# Mutating a nanobody against redox-active disulfide protein 1

The target is redox-active disulfide protein 1 from the Methanomada group: MVKVEVFTSPMCPHCPAAKRVVEEVAKEMPIEVEYIDVTQNPQKAMEYGIMAVPTIVIDGEIEFIGAPTKEALIEAIKKRL

The starting nanobody, numbered sequentially, is: EVQLVESGGGLVQPGGSLTLSCAASGFTIRNYNLAWYRQAPGKKRELVAGVFVEGLTQYMDSVKGRFTISRDNAKNSVYLQMNSLRAEDTAVYYCAAYDARRPSLEPDYWGQGTLVTVSS

The two are predicted to dock like this:
């Protein structure tokens, strides 16, 4: 199952939009979604070298910085199916 | 003109301390996530420490407990306090800034670097 990790922070202006897109895609595709608040898990963000939020990691690879379109996220997930 | 200017590098013995400074001009750091990177000869540049606009800090494992990143928005500067220095900390240290309002994979700005040498 494709794993989608969404790195966020509390004061992140684009994170609500990214979360909405990911949740819409999760209704249509078999993905495992994990939300990672960088203020609560800074070491995981550091493992990827993440200095910008939102960041979307798919199967361990950074794929999006900022909120993607639904279509772009679907396309990126399909490449791993 | 936008600049990040690092200072405070030098030669220090193992176990010693140094404070690196990075002064920003041409923009305010208030809305930027700030980072220190380092690059040793023959190695890839690596993230050492970061500080987000929210004040969250993060550190690579090998420096955790020894290095402290801090930001001073009023002085438009970011700092790296380096304690208990080891030979493996020898590198050119770079300051970097990311616009938190327009996230990007790459920093918007890089400094020119300051050399830290840890040697007996």
């Amino acid at each position: 199952m494709v794993k989608v990790e969404v790195f966020t922070s509390p004061m992140c202006p684009h994170c609500p939009a990214a979360k909405r897109v990911v949740e819409e895609v999760a209704k249509e595709m078999p993905i495992e979604v994990e939300y990672i608040d960088v203020t609560q898990n800074p070491q995981k963000a550091m493992e990827y070298g993440i200095m910008a939020v939102p960041t979307i990691v798919i199967d361990g690879e950074i794929e999006f910085i900022g909120a993607p379109t639904k279509e772009a996220l679907i396309e990126a997930i399909k490449k791993r199916l | 003109e936008v600049q990040l200017v690092e200072s405070g590098g030098g030669l220090v013995q193992p176990g010693g301390s140094l404070t690196l400074s990075c002064a920003a001009s041409g923009f305010t750091i208030r809305n930027y996530n700030l980072a220190w990177y380092r690059q040793a000869p023959g190695k890839k540049r690596e993230l050492v420490a970061g500080v987000f606009v929210e004040g969250l800090t993060q550190y690579m494992d090998s420096v955790k407990g020894r290095f402290t990143i801090s930001r001073d928005n009023a002085k438009n500067s970011v700092y790296l306090q380096m304690n208990s220095l080891r030979a493996e900390d020898t590198a050119v240290y770079y300051c970097a800034a990311y616009d938190a309002r327009r996230p990007s994979l790459e920093p918007d700005y890089w400094g020119q670097g300051t050399l830290v040498t840890v040697s007996s």

All structures and binding effects here are predicted by computer, not measured.

## P103T

Can threonine replace proline in the binder's CDR3? P103T is predicted to be harmful. P103 rests against target V53, whereas the mutant has no reliable binding pose. Proline's ring probably supplies both a nonpolar contact and loop stiffness.

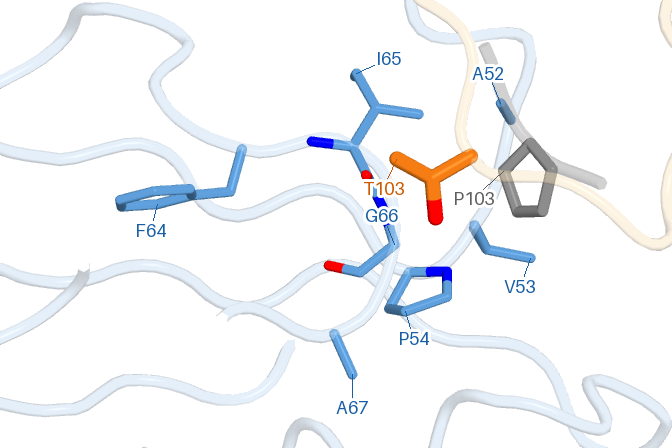
P103T overlaid on the earlier pose, with the old side chain gray, the new one orange, and target residues, including V53 and G66, blue. Here and below, any dashes link polar atoms that lie close in one sampled model; the text counts only contacts that most of the models share.

## Y59R

What does arginine do at position 59 of the binder's CDR2? Predicted affinity decreases. Y59 only grazes target Q43 and M46, yet the mutant cannot be placed with confidence. Such light contacts do not explain the loss.

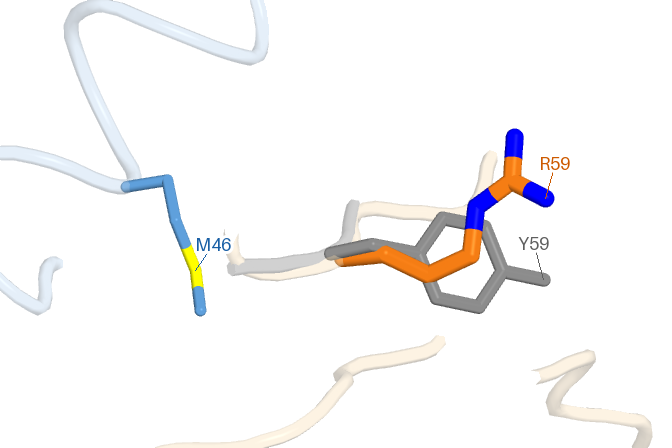
Y59R overlaid on the earlier pose, beside target M46.

## Y59T

What about the smaller, uncharged threonine? Y59T is also predicted to be harmful, and its pose is uncertain. Since two very different replacements fare badly, the tyrosine may support the nanobody's own structure.

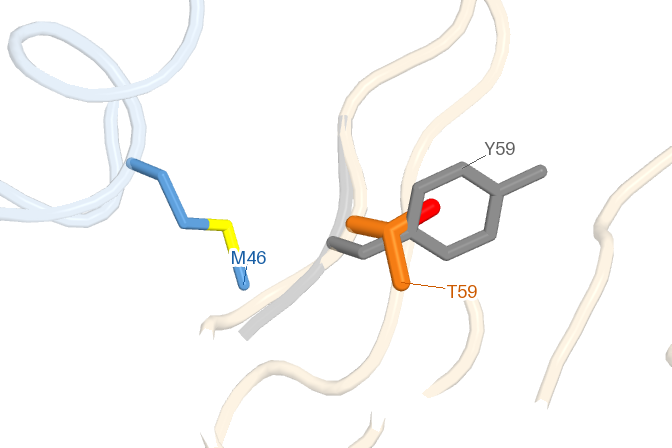
Y59T overlaid on the earlier pose, near target M46.

## F52M

Can methionine stand in for the binder's CDR2 phenylalanine? F52M decreases predicted affinity. F52 lies against target V38 and M51, and no dependable pose emerges without it. A flexible chain may cover this hydrophobic patch less well than a flat ring.

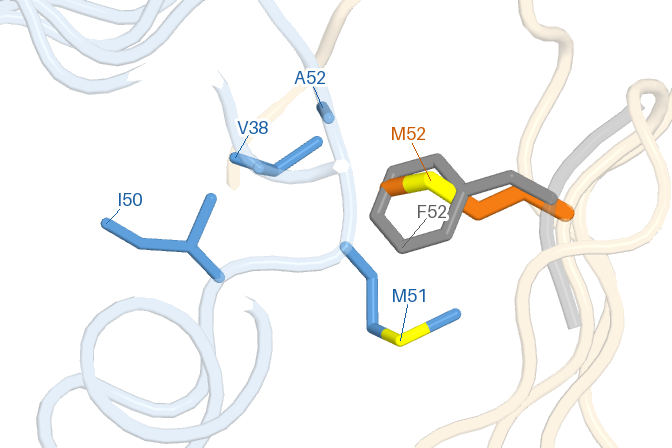
F52M beside target V38 and M51.

## F52Y

What if the ring stays and gains a hydroxyl? F52Y is predicted to be harmful too, leaving the binding mode unresolved. The patch formed by target V38 and M51 seems to prefer a side chain that is both flat and wholly nonpolar.

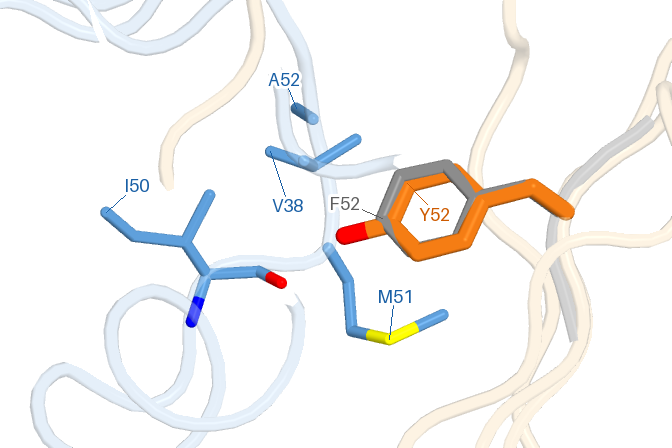
F52Y overlaid on the earlier pose, near target V38 and M51.

## S104V

Does valine suit position 104 in the binder's CDR3? Predicted affinity decreases with S104V. The serine just brushes target A52 and I65. Valine would match those nonpolar neighbors, but its placement is uncertain, and the contacts offer no explanation.

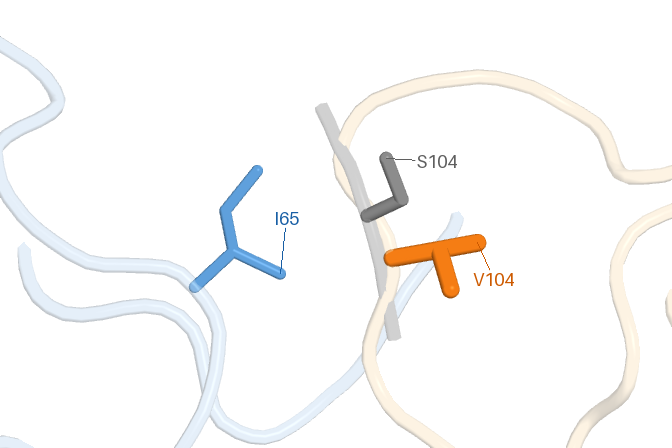
S104V next to target I65.

## E54S

How does serine compare with the binder's CDR2 glutamate? E54S is predicted to be harmful. E54 hydrogen-bonds to target S9 and leans on M11, while the mutant lacks a convincing pose. Serine can hydrogen-bond too, but is probably too short to do both jobs.

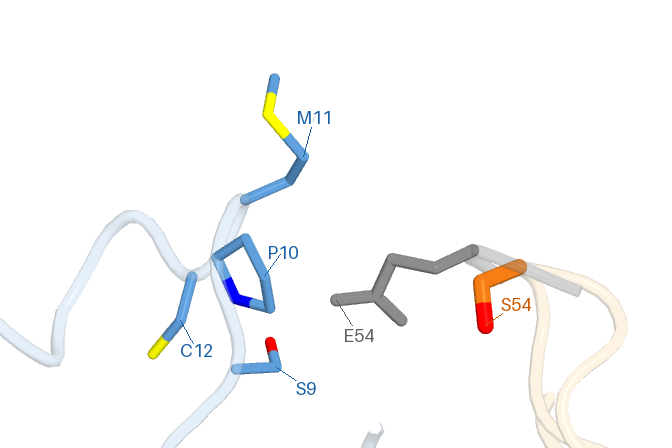
E54S beside target S9, P10 and M11.

## F52L/E54G/L105G

What happens when side chains shrink in both CDR2 and CDR3? Predicted affinity decreases for F52L/E54G/L105G, and no pose is trustworthy. The binder gives up the ring facing target V38 and M51, the glutamate reaching S9 and the leucine touching I65. Any of these losses could matter, as could glycine's flexibility.

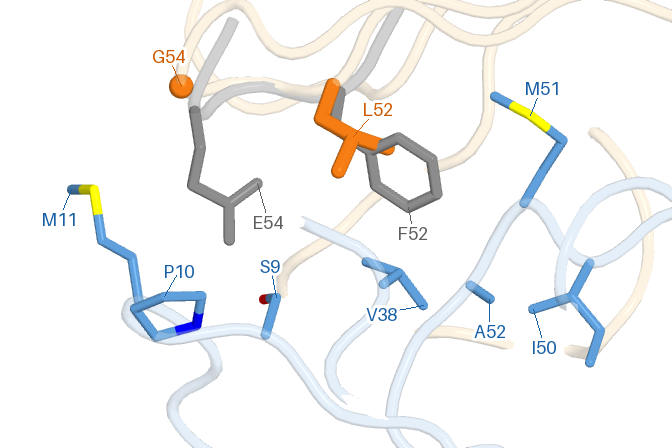
F52L and E54G overlaid on the earlier pose, near target S9, M11, V38 and M51.

## L56I

Does swapping a CDR2 leucine for its isomer matter? L56I greatly increases predicted affinity and replaces the starting design as the current lead. L56 touches target V38, T39 and P42, while I56 keeps only T39 and P42.

The gains appear nearby: binder V53 now meets target M11, and binder E54 settles against target P10 and T39. Isoleucine branches closer to the backbone and restricts its motion, which may seat CDR2 better against the target's S9–M11 loop.

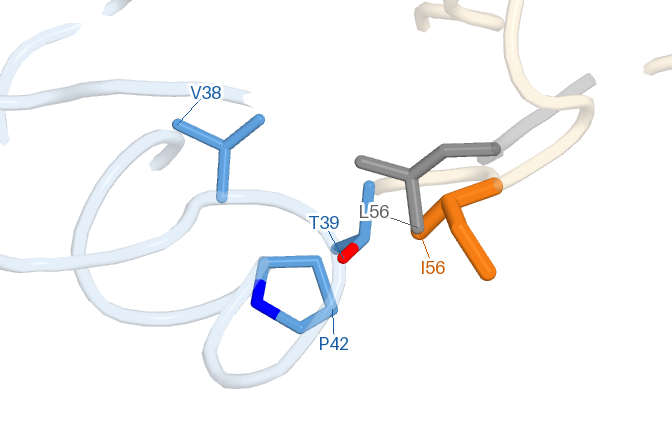
L56I with target V38, T39 and P42.

## I56R

Can the same position take a charge? I56R is predicted to be very harmful. Isoleucine's fit against target T39 and P42 gives way to an uncertain pose. Arginine is probably too long and polar for this spot.

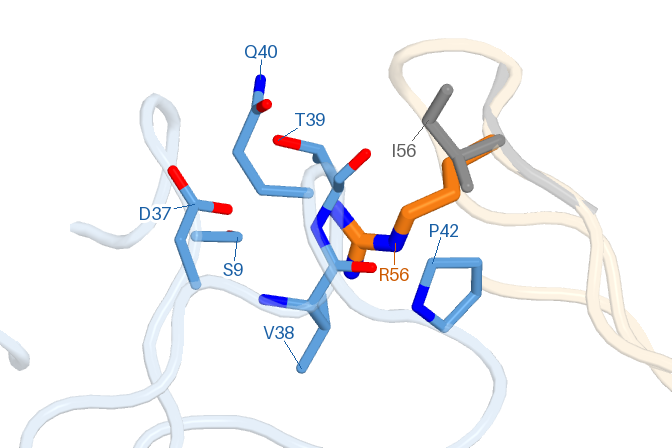
I56R overlaid on the earlier pose, near target V38, T39 and P42.

## R101V/S104F/L105V

What does a more hydrophobic CDR3 do? R101V/S104F/L105V sharply decreases predicted affinity. Binder residue 101 still bonds to target H14 through its backbone, 104 still skims A52 and I65, and 105 still touches I65. However, the unchanged binder P103 loses its contact with target H14. That suggests a shifted loop, though no single mutation can be blamed.

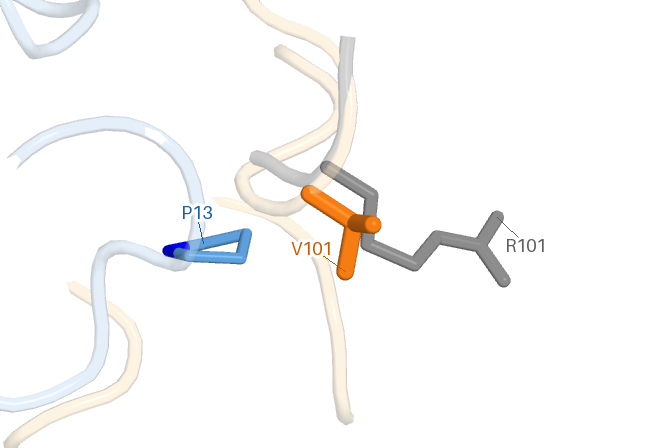
R101V beside target P13.

## Q58Y

How does an aromatic ring fare at position 58 of the binder's CDR2? Q58Y is predicted to be strongly harmful. Q58 lies against target P42 and M46 and hydrogen-bonds to the backbones of M46 and I50. Tyrosine keeps most of this and reaches target M51, but drops the bond to M46, and binder V53 parts from target M11. The bulky ring may gain its contact by displacing the rest of CDR2.

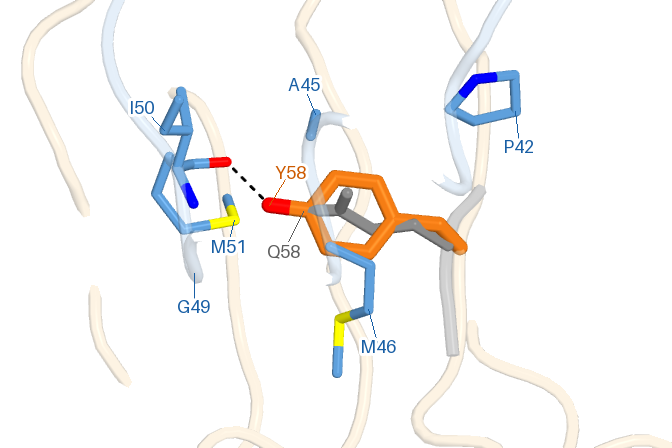
Q58Y among target P42, M46, I50 and M51.

## G50F/Q58Y/Y98M

What if that tyrosine comes with other changes around target M51? Predicted affinity decreases steeply for G50F/Q58Y/Y98M, which cannot be positioned reliably. In the current lead, G50 in CDR2 lightly touches that methionine and Y98 in CDR3 presses on it. A ring at binder position 50 may crowd it, but Q58Y alone already carries a large predicted cost.

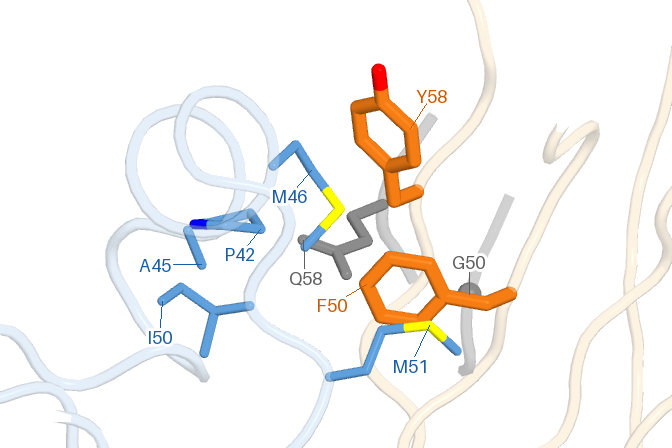
Q58Y and G50F near target P42, M46 and M51.

## F52M/V53L/I56L

Are the binder's hydrophobic CDR2 residues interchangeable with similar ones? F52M/V53L/I56L is predicted to be very harmful, with no clear pose. F52 normally meets target V38 and M51, binder V53 meets target M11, and I56 meets target T39 and P42. The mutant repeats the unfavorable F52M and undoes L56I, so the effect of V53L is unknown.

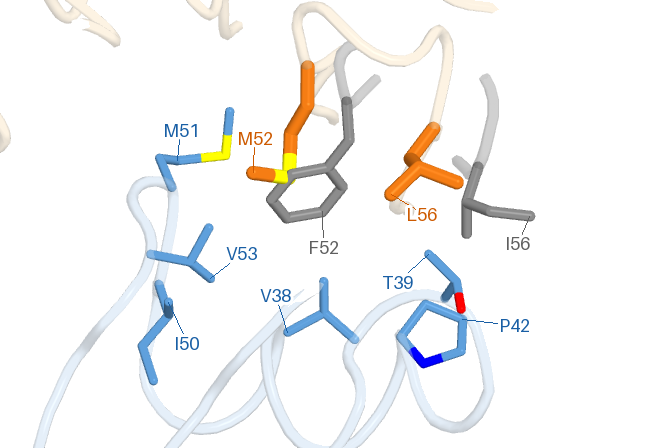
I56L and F52M near target V38, T39, P42 and M51.

## T57R/Q58L/S104R

What comes of leucine at binder position 58, plus arginines in CDR2 and CDR3? T57R/Q58L/S104R is predicted to be helpful, and all three join L56I in the current lead. Like the residues they replace, the arginines stay at the fringe, R57 by target P42 and R104 by target A52 and I65.

L58 keeps glutamine's contacts with target P42 and M46 but loses its hydrogen bonds, so those appear dispensable in this combination. Leucine may suit this nonpolar helix surface without tyrosine's bulk, though the gain cannot be assigned to one mutation.

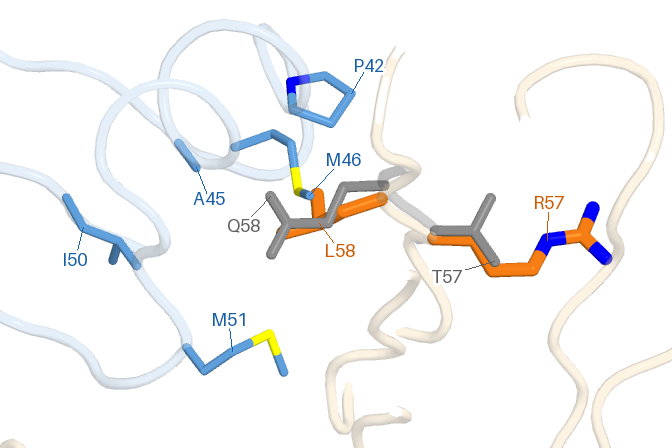
Q58L and T57R beside target P42, A45 and M46.

## E54L

Can leucine also replace the binder's CDR2 glutamate? E54L greatly decreases predicted affinity. Leucine still touches target P10 and M11, but loses T39 and the hydrogen bonds to S9 and the M11 backbone. Together with E54S, this suggests that the position needs both reach and a hydrogen-bond acceptor.

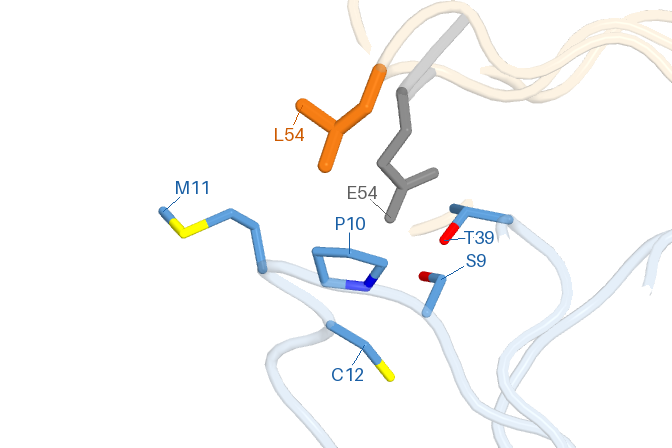
E54L with target S9, P10, M11 and T39.

## A100I

What does a larger side chain do at position 100 in the binder's CDR3? Predicted affinity increases, and A100I enters the current lead. Alanine scarcely reaches target P13 and V53, whereas isoleucine sits against P13. Binder L58 also picks up target A45. Covering the proline's nonpolar ring plausibly contributes to the gain.

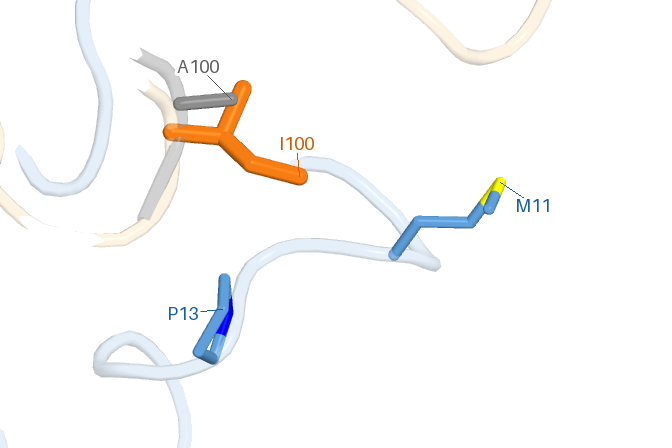
A100I near target M11 and P13.

## I56L

How does the original leucine at binder position 56 fare in this new setting? I56L is predicted to be harmful. It regains target V38 and keeps T39 and P42, but binder L58 loses target A45. Again, this position seems to act through how it seats its neighbors.

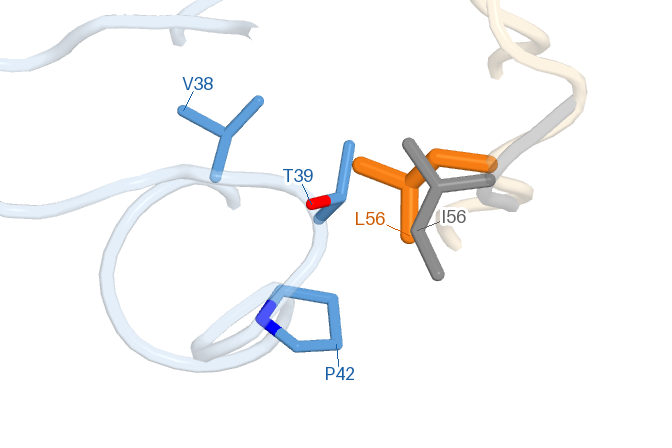
I56L with target V38, T39 and P42.

## G50A/Y98N/R101K

What follows from adding a methyl in CDR2 and swapping two CDR3 side chains? G50A/Y98N/R101K brings a large decrease in predicted affinity. A50 still only grazes target M51, and K101 keeps the backbone bond to target H14. N98, however, merely brushes target M51 and A52, where tyrosine lies firmly against M51.

In the binder's framework, Y37 gains contact with target M51, but L47 loses it, and K64 loses its hydrogen bond to target Q43. A disturbed pocket around the methionine is a plausible cause, though the mutations are not tested separately.

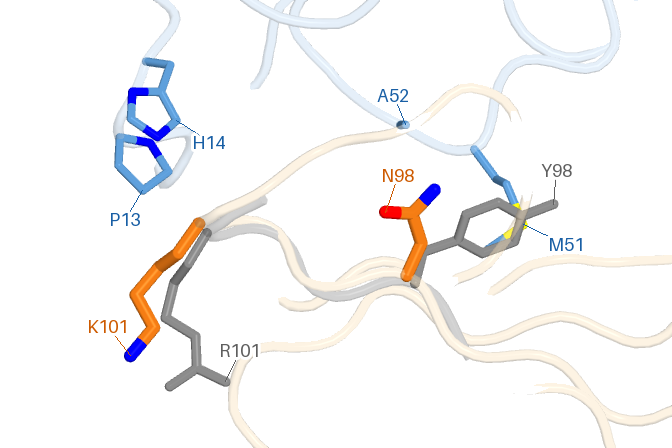
R101K and Y98N near target P13, H14, M51 and A52.

## L56I/T57R/Q58L/A100I/S104R

The best design carries these five mutations. Its predicted affinity is far higher than the starting nanobody's, and its interface is modelled with confidence.

Its sequence is: EVQLVESGGGLVQPGGSLTLSCAASGFTIRNYNLAWYRQAPGKKRELVAGVFVEGIRLYMDSVKGRFTISRDNAKNSVYLQMNSLRAEDTAVYYCAAYDIRRPRLEPDYWGQGTLVTVSS

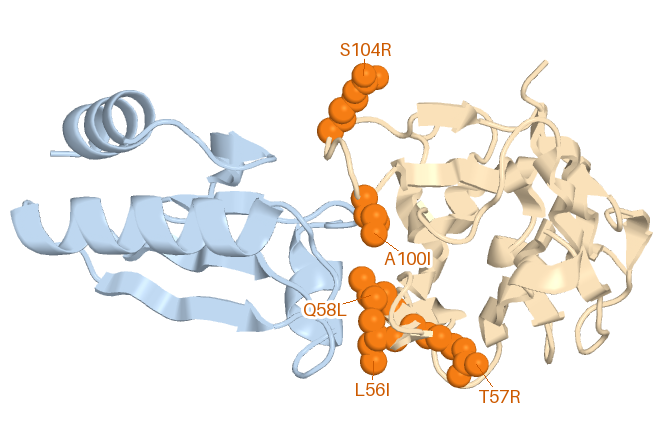
The final complex, with the target pale blue, the binder pale orange and the side chains that differ from the start as orange spheres.

## What this target wants from a binder

The predictions favor a nonpolar pocket around target M51, built from binder A35, L47, F52 and Y98, with binder N33 bonding to the methionine's backbone. At position 52, phenylalanine is preferred to methionine or tyrosine.

Elsewhere in CDR2, they favor glutamate at 54 to hydrogen-bond with the target's S9–M11 loop, and isoleucine at 56 against target T39 and P42. Leucine at 58 covers target P42, A45 and M46, though it is tested only alongside R57 and R104. From the framework, D61 and K64 bond to target Q43.

In CDR3, the favored arrangement has isoleucine at 100 on target P13, the backbone of 101 bonded to target H14, proline at 103 against target H14, V53 and G66, and leucine at 105 on target I65.

The predictions argue against a short or nonpolar residue at binder position 54, arginine or leucine at 56, and tyrosine at 58. Even lightly engaged positions call for care, since replacing binder Y59 or putting valine at 104 decreases predicted affinity.